Antibody Fv variants against bacterial single-strand binding protein

The target was bacterial single-strand binding protein: MKQEMMNINANLVAEPIFSSFEKDGETVEVVNFALVKKYGKGKEYINCAAYGEKVETAKDFVKGDLIHIFGYFKEREKDGKTYKNFLVKSYNKIEKKENKEEE

The starting Fv, with its heavy chain (HC) and light chain (LC) each numbered sequentially, was: VH: QVQLVQSGAEVKKPGASVKVSCKASGYTFTFFPMHWVRQAPGQGLEWMGRILPEEGNTKYAPRLQDRVTMTRDTSTSTVYMELSSLRSEDTAVYYCARTGSFTITYWGQGTTVTVSS VL: DVVMTQSPLSLPVTLGQPASISCKSSQSLPRKNGKIWFNWFQQRPGQSPRRLIYWASKRDSGVPDRFSGSGSGTDFTLKISRVEAEDVGVYYCMQDYGPHGTFGQGTRLEIK

This is the structural model for those sequences.
């Protein structure tokens, strides 16, 4: 099954949540965060996860930050319900003030 | 067990470059950031930058950004820090350090770099 | 940059007595996940630094319980309830919140 890679810009809803779990005797770090993208009068919420070293990028995220994400959506079922998460391959905070100052 | 083993001491002249290696073992190399921190003789610790080994993404201290380059080789689980245009003020012990619980935790043994004319 | 300022820079202490080291940040360090991304390191003479305290107050594995950390916002403290000879060294605070980490200048603890 092919995964469709997407680029999305959206705003951080709340501070990211950092946690870890054990897999094959090794600690895997994870960060979870939600983004909101506005379309006219509507909103779309995107639940994101990044794993391993990628968690470092989210350490300085603050609520309201404009975030670019690259990755794909993945569905999973739990207790008969379908959940949709964006699996992050790369991401960054977009800082428009810094760019204006240098240009 | 997490181990970070650094390359040996270097003596350099002003204007040269130095490249220090840090070989990681005891964990999955691409799971954690690697930082570089230096300490001039009798001075405190100065953060230089960090690399994300899987992607090769880097972030450098603004003071050093023009002269420092961090790279890695995933096949040997090794990170490198290269500092160019060396000055006497760059004489220091250079440490690699890996995170744990999201902060710097494990340190290499240090590499002494001496810059003298 | 977030500037971390330690005091005192030199701390002579009598064996068995308490010691206290202050660290102030130039900006308030917010909580993330209910945690403050602030650390204490110990560097014994001739050794690499060693993490003592992370998240402002959590002792690292193998760190004696005579070490404790506290604080929030801009003011942080490392305490040693009863100084031992092995505690001689330099202590550094570090913030890991901003765009990049920064260290305090260090506090040299020595036995009178």
């Amino acid at each position: 099954m092919k995964q469709e890679m997407m680029n999305i810009n959206a705003n951080l809803v709340a501070e990211p949540i950092f946690s870890s779990f054990e897999k094959d005797g090794e600690t895997v770090e994870v960060v979870n965060f939600a983004l909101v993208k506005k379309y006219g009068k509507g909103k779309e919420y995107i639940n994101c996860a990044a794993y391993g070293e990628k968690v470092e990028t989210a350490k300085d995220f603050v609520k309201g930050d404009l975030i670019h994400i690259f990755g794909y959506f993945k569905e999973r079922e739990k207790d008969g319900k379908t959940y949709k998460n964006f699996l992050v391959k790369s991401y960054n905070k977009i800082e428009k003030k810094e760019n204006k100052e240098e240009e | 067990q997490v181990q970070l083993v650094q390359s040996g001491a270097e003596v350099k002249k002003p204007g040269a470059s130095v490249k220090v290696s840090c070989k990681a073992s005891g964990y999955t190399f691409t799971f954690f950031p690697m930082h570089w921190v230096r300490q001039a003789p009798g001075q405190g610790l100065e953060w230089m930058g960090r690399i994300l080994p899987e992607e090769g993404n880097t972030k450098y201290a603004p003071r050093l950004q023009d002269r420092v380059t961090m790279t890695r080789d995933t096949s040997t689980s090794t990170v490198y820090m290269e500092l160019s245009s060396l000055r006497s003020e760059d004489t220091a012990v250079y440490y690699c350090a890996r995170t744990g619980s999201f902060t710097i935790t494990y340190w290499g043994q240090g590499t002494t770099v001496t810059v003298s004319s | 940059d977030v500037v971390m300022t330690q005091s005192p820079l030199s701390l002579p202490v009598t064996l068995g007595q308490p010691a206290s080291i202050s660290c102030k940040s130039s900006q308030s360090l917010p909580r993330k996940n209910g945690k403050i991304w602030f650390n204490w390191f110990q560097q014994r003479p001739g050794q690499s630094p060693r993490r003592l305290i992370y998240w402002a107050s959590k002792r690292d594995s193998g760190v004696p319980d005579r070490f404790s950390g506290s604080g929030s916002g801009t003011d942080f403290t490392l305490k040693i309830s009863r100084v031992e000879a092995e505690d001689v060294g330099v202590y550094y605070c570090m913030q890991d919140y901003g765009p990049h980490g920064t260290f305090g200048q260090g506090t040299r603890l020595e036995i009178k």

All structures and binding effects described here were predicted by computation, and none was measured in an experiment.

Variant 1. When the binder took on HC S101D, its predicted engagement with the target was enhanced. In CDR-H3, serine and aspartate alike only grazed target E29, so the contacts did not explain the gain. An acid beside a glutamate offers no obvious attraction, and the benefit may have come through the shape of the loop. This variant became the parent.

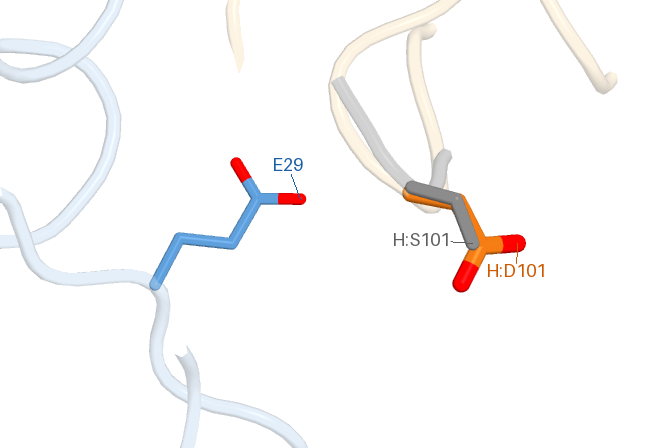
HC S101D near target E29, with the old side chain in gray, the new one in orange and target residues in blue. In every panel, a dashed line is a polar contact in that particular model; a bond that most other predictions lack is treated as absent in the text.

Variant 2. For HC L52H + E54R, the prediction was that binding worsened greatly. In the parent's CDR-H2, HC L52 rested against target E53 and E56, while HC E54 contacted target E53 and formed a salt bridge with target K54. The variant could not be placed reliably. Disturbed packing or an arginine facing a lysine may have contributed, but the effects could not be separated. The parent stayed.

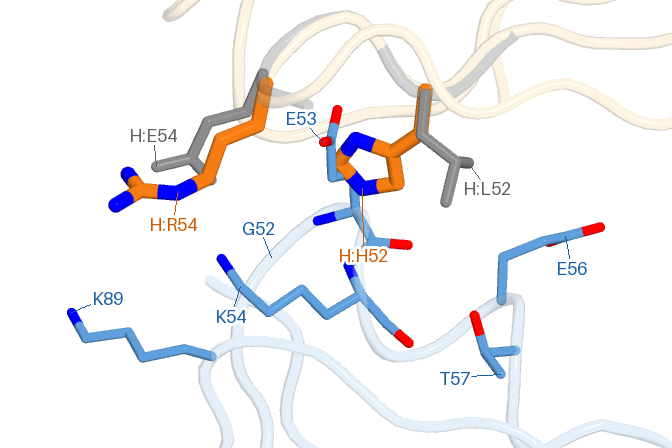
HC L52H + E54R laid onto the parent's pose, with target E53, K54 and E56 among the residues drawn.

Variant 3. The HC D101T substitution hurt predicted binding. Threonine, like aspartate, made only marginal contact with target E29. Elsewhere, LC K32 gained a salt bridge with target E15, and LC N33 lost its backbone hydrogen bond to that residue. Nothing at the substituted site accounted for the decline, and the aspartate was kept.

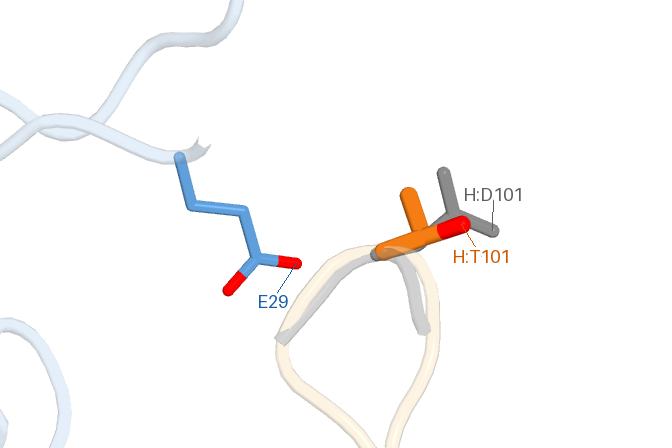
HC D101T beside target E29.

Variant 4. With HC L52I in the binder, modelled engagement was severely impaired. The CDR-H2 leucine had lain against target E53 and E56, whereas the isoleucine variant had no dependable bound arrangement. These side chains match in size and are both hydrophobic, which suggested that branching next to the backbone fitted poorly here. Leucine stayed.

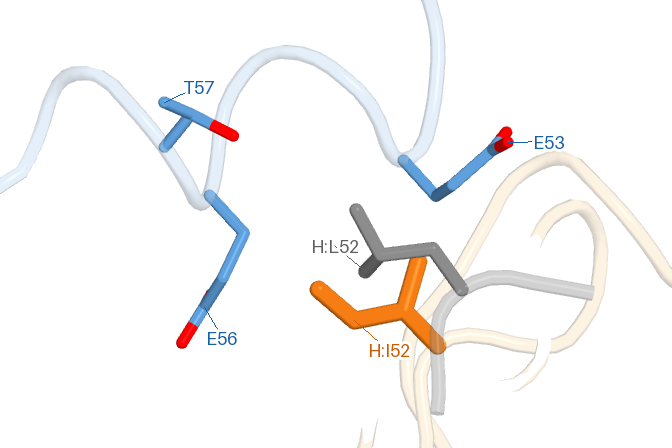
HC L52I with target E53, E56 and T57.

Variant 5. For HC D101Y, the computed consequence was weaker binding. The tyrosine's backbone formed a hydrogen bond to target E29, which the aspartate had scarcely reached, and LC D96 no longer sat close to the like charge of target E56. Both changes looked favorable, so the contacts left the result unexplained. The parent again kept its aspartate.

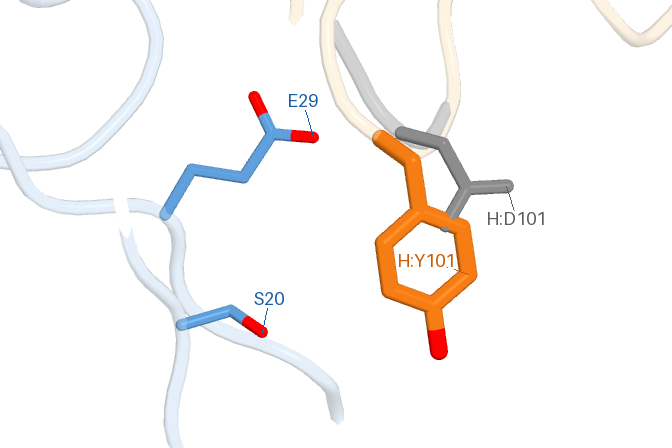
HC D101Y with target S20 and E29.

Variant 6. The HC F31V + D101R pair hurt predicted binding badly. In CDR-H1, HC F31 had packed against target E26 and V28 and shared a backbone-to-backbone hydrogen bond with target E53, while HC D101 lay at the fringe of target E29. No trustworthy complex emerged. Valine may have been too short to replace the ring, but other replacements of HC D101 had been costly alone, so neither substitution could be singled out. Both were dropped.

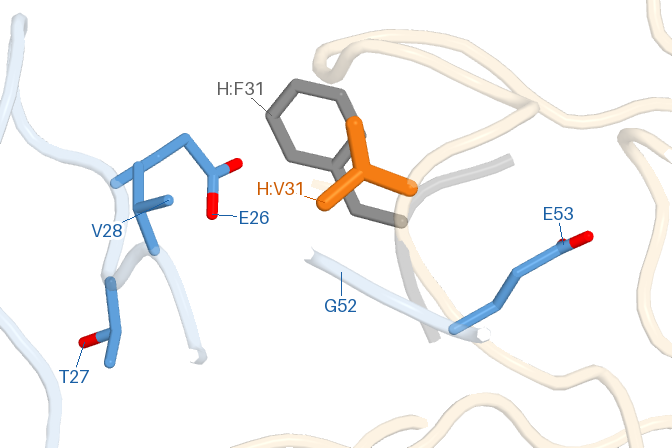
HC F31V with target E26, V28, E53 and their neighbors.

Variant 7. When the binder took on HC Y27E, its expected engagement fell sharply. This CDR-H1 tyrosine had only brushed target E26, yet with glutamate the binder's position became uncertain. The new charge may have been repelled by that acidic neighbor, or the ring may have been supporting its own loop. The parent was retained.

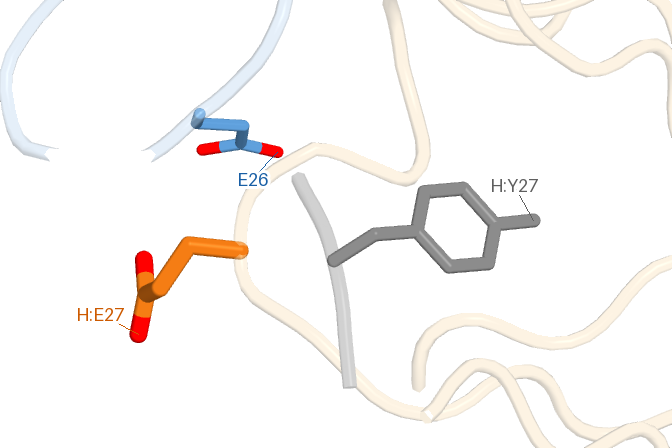
HC Y27E laid onto the parent's pose, near target E26.

Variant 8. For LC R31Y, the prediction was that binding held about level. Either side chain at this CDR-L1 position hardly met target E15, consistent with a peripheral role. The backbone hydrogen bond from LC N33 to target E15 disappeared, as did the close approach of like charges between LC D96 and target E56. With no clear gain, the substitution was not carried forward.

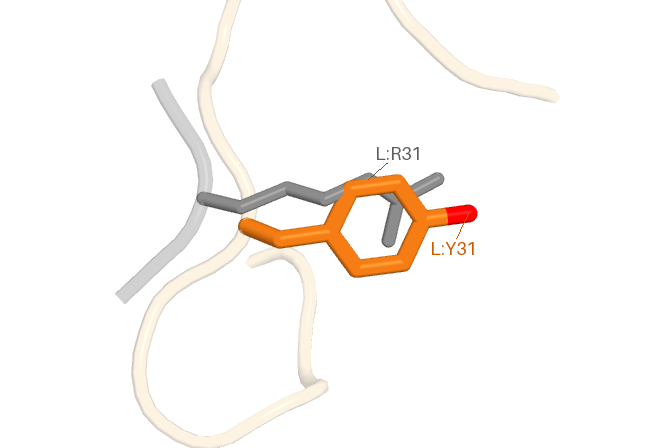
LC R31Y, with no target residue close enough to be drawn.

Variant 9. The LC W37Y substitution hurt modelled binding. In CDR-L1, tryptophan had packed against both target F18 and K59, whereas tyrosine kept only the lysine. Losing the contact between aromatic rings was a plausible cause, and the polar hydroxyl may have suited this hydrophobic spot poorly. The parent was unchanged.

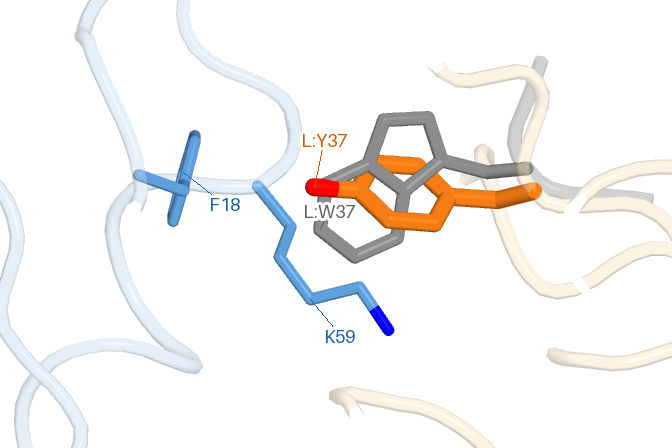
LC W37Y with target F18 and K59.

Variant 10. With HC F32Y + LC Y97F in the binder, predicted engagement was roughly preserved. In CDR-H1, HC Y32 kept the packing against target E29 and added a hydrogen bond to the backbone of target T27. In CDR-L3, LC F97 still skimmed target K59 and D60 but no longer reached target V62. Elsewhere, LC N33 lost its backbone bond to target E15, and LC D96 was no longer near target E56. These changes brought no net advantage, and the parent stayed.

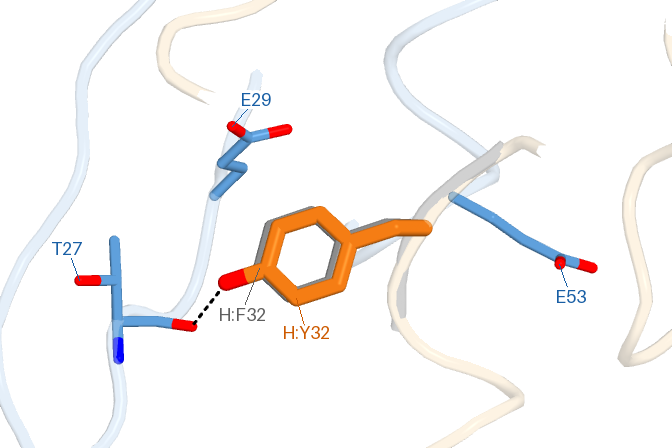
HC F32Y with target T27, E29 and E53.

Variant 11. In the case of HC T28S, computed binding worsened. Both residues at this CDR-H1 position hydrogen-bonded to target E26 through backbone and side chain, so the contacts offered no explanation. Threonine's extra methyl group may have helped to hold the hydroxyl or the loop in position. Threonine was kept.

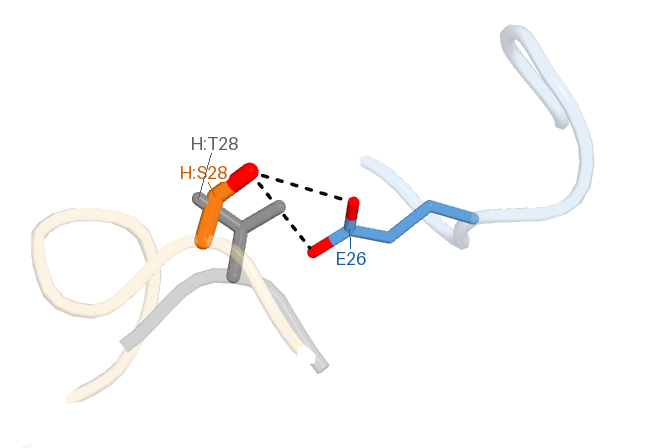
HC T28S beside target E26.

Variant 12. The HC P33I substitution did great harm to predicted binding. The CDR-H1 proline had nestled against target E53 and E56, and with isoleucine no convincing binding mode was found. Proline is compact and restrains the backbone, so its replacement may have crowded the target's helix or loosened the loop. The parent kept proline.

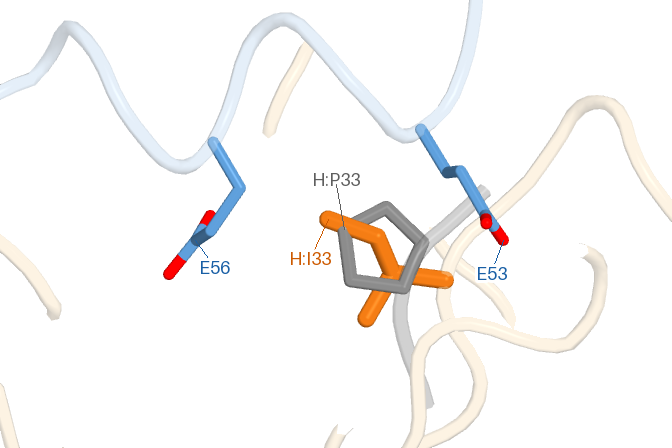
HC P33I with target E53 and E56.

Variant 13. When the binder took on HC E54G, its modelled engagement was enhanced. The CDR-H2 glutamate had formed a salt bridge with target K54, but had also pressed against the like charge of target E53. Glycine kept only the backbone hydrogen bond to target E53. Elsewhere, LC N33 lost its backbone bond to target E15, and LC D96 drew away from target E56. Relief of repulsion, perhaps helped by a more flexible backbone, seemed to outweigh the lost contacts. This variant became the parent, carrying HC S101D with it.

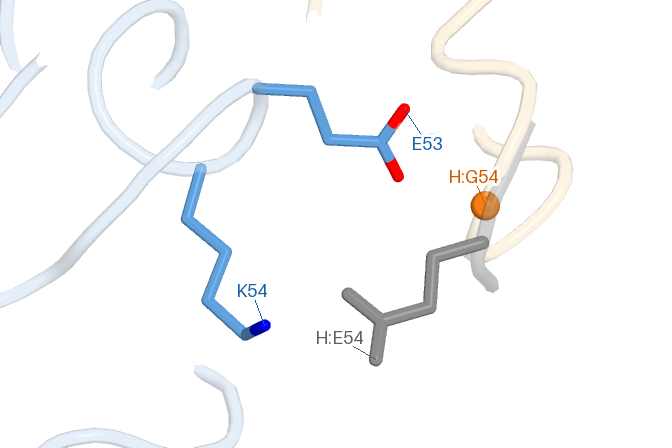
HC E54G with target E53 and K54.

Variant 14. For HC F32W, the prediction was that binding stayed about the same. The larger CDR-H1 ring still lay against target E29 and extended to target T27. HC D101 also gained a backbone hydrogen bond to target E29, and LC K32 settled against target E15. As with tyrosine, the site appeared to accept another aromatic ring without rewarding the added contact. Phenylalanine stayed.

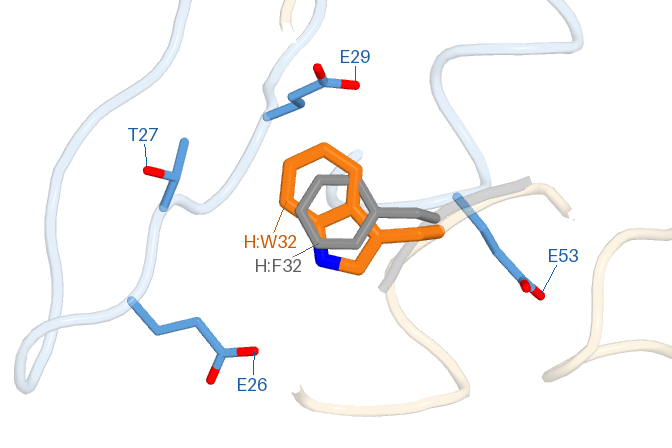
HC F32W with target E26, T27, E29 and E53.

Variant 15. The HC G54N + E55K pair hurt computed binding severely. In the parent, both CDR-H2 positions made backbone hydrogen bonds to target E53, and HC E55 formed a salt bridge with target K54. The variant sat differently on the target, with HC N54 against target I17 and S19 and HC K55 against target S19. Reversing a charge beside the target's lysine, or giving up glycine's flexibility, may have dislodged the loop from the helix. Neither effect was isolated, and the parent stayed.

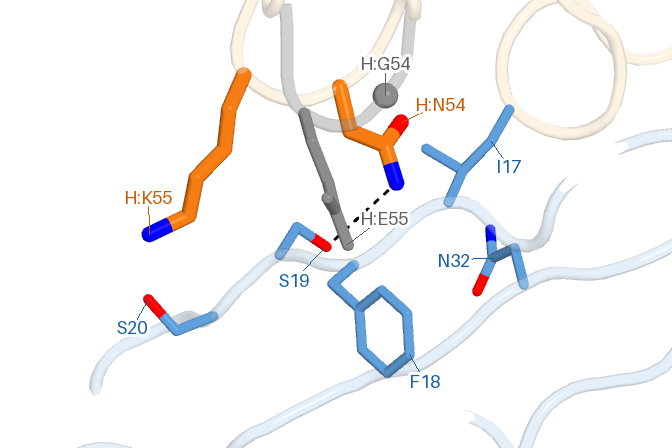
HC G54N + E55K, with the parent laid onto the variant's pose near target I17, F18 and S19.

Variant 16. With LC W37F + Y97S in the binder, predicted engagement was greatly enhanced. LC F37 packed against both target F18 and K59, as tryptophan had, while LC S97 stayed in faint contact with target K59 and D60 and no longer reached target V62. Around target F18, LC K32 gained packing, and LC K35 replaced LC N33 in hydrogen-bonding to the backbone. HC D101 also gained a backbone bond to target E29. A smaller ring without a hydroxyl may have let CDR-L1 settle better, or the serine may have made room, so the credit belonged to the pair. This variant became the parent.

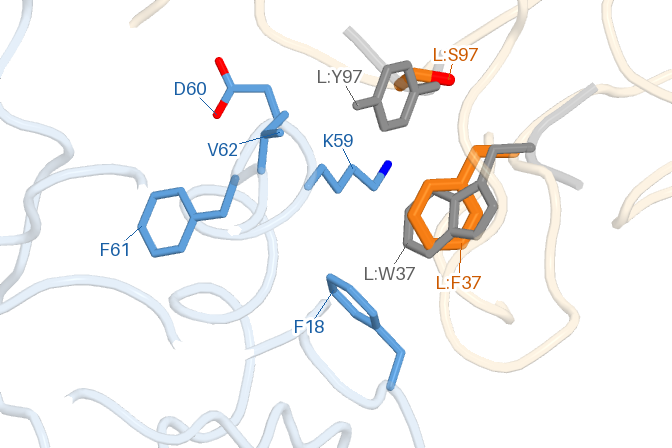
LC W37F + Y97S with target F18, K59, D60, F61 and V62.

Variant 17. For HC F102L, the modelled consequence was weaker binding. The CDR-H3 phenylalanine had packed among target F18, S19, E29 and V55, with backbone hydrogen bonds to target E29 and K59. Leucine lost target S19 and V55, along with the bond to target E29. HC F32 also lost its packing on that glutamate and HC D101 its bond to it, while LC K35 lost its bond to target F18. New packing between HC F31 and target V28 did not compensate. Leucine was probably too small to fill the site, and phenylalanine was kept.

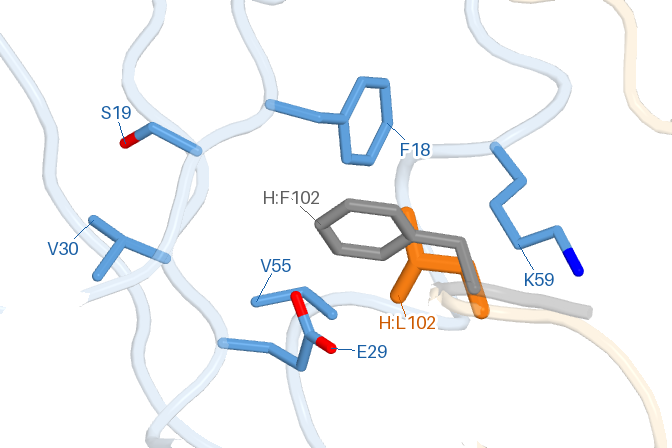
HC F102L with target F18, S19, E29, V30, V55 and K59.

The best design overall was variant 16, which carried HC E54G + S101D and LC W37F + Y97S. It was predicted to bind far better than the starting Fv, and its interface was modelled with confidence.

Its sequence was: VH: QVQLVQSGAEVKKPGASVKVSCKASGYTFTFFPMHWVRQAPGQGLEWMGRILPGEGNTKYAPRLQDRVTMTRDTSTSTVYMELSSLRSEDTAVYYCARTGDFTITYWGQGTTVTVSS VL: DVVMTQSPLSLPVTLGQPASISCKSSQSLPRKNGKIFFNWFQQRPGQSPRRLIYWASKRDSGVPDRFSGSGSGTDFTLKISRVEAEDVGVYYCMQDSGPHGTFGQGTRLEIK

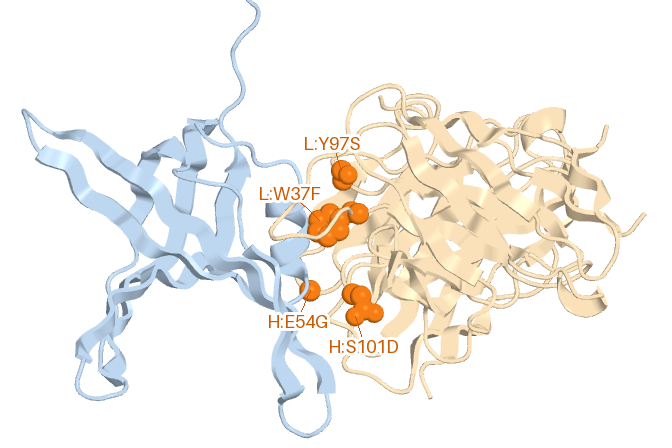
The whole final complex, with the target in pale blue, the binder in pale orange and the side chains that differ from the start as orange spheres.

Taken together, the predictions favored a binder that placed aromatic rings around target F18, V55 and K59. That meant phenylalanine at HC 102 and a ring at LC 37 that reached both target F18 and K59, with phenylalanine doing best there when accompanied by serine at LC 97. Beside these rings, LC D96 supplied an acid for target K59, and the lysines LC K32 and K35 hydrogen-bonded to the target's backbone.

Along the target's helix, at E53 and E56, the predictions favored the close fit of HC P33 and L52, with glycine at HC 54. Opposite charges were paired there too, HC R50 with target E56 and HC E55 with target K54. Along the target's strand from E26 to E29, they favored threonine at HC 28, an aromatic ring at HC 32 and aspartate at HC 101, with HC Y27 and F31 left in place.

The predictions argued against isoleucine at HC 33 or 52, glutamate at HC 27 or 54, tyrosine at LC 37, and trimming HC T28 to serine or HC F102 to leucine. Although this surface was rich in glutamate, every variant that added arginine or lysine fared far worse, though always alongside a second substitution. Well-fitted side chains and locally matched charges appeared to matter more to predicted binding than simply adding contacts.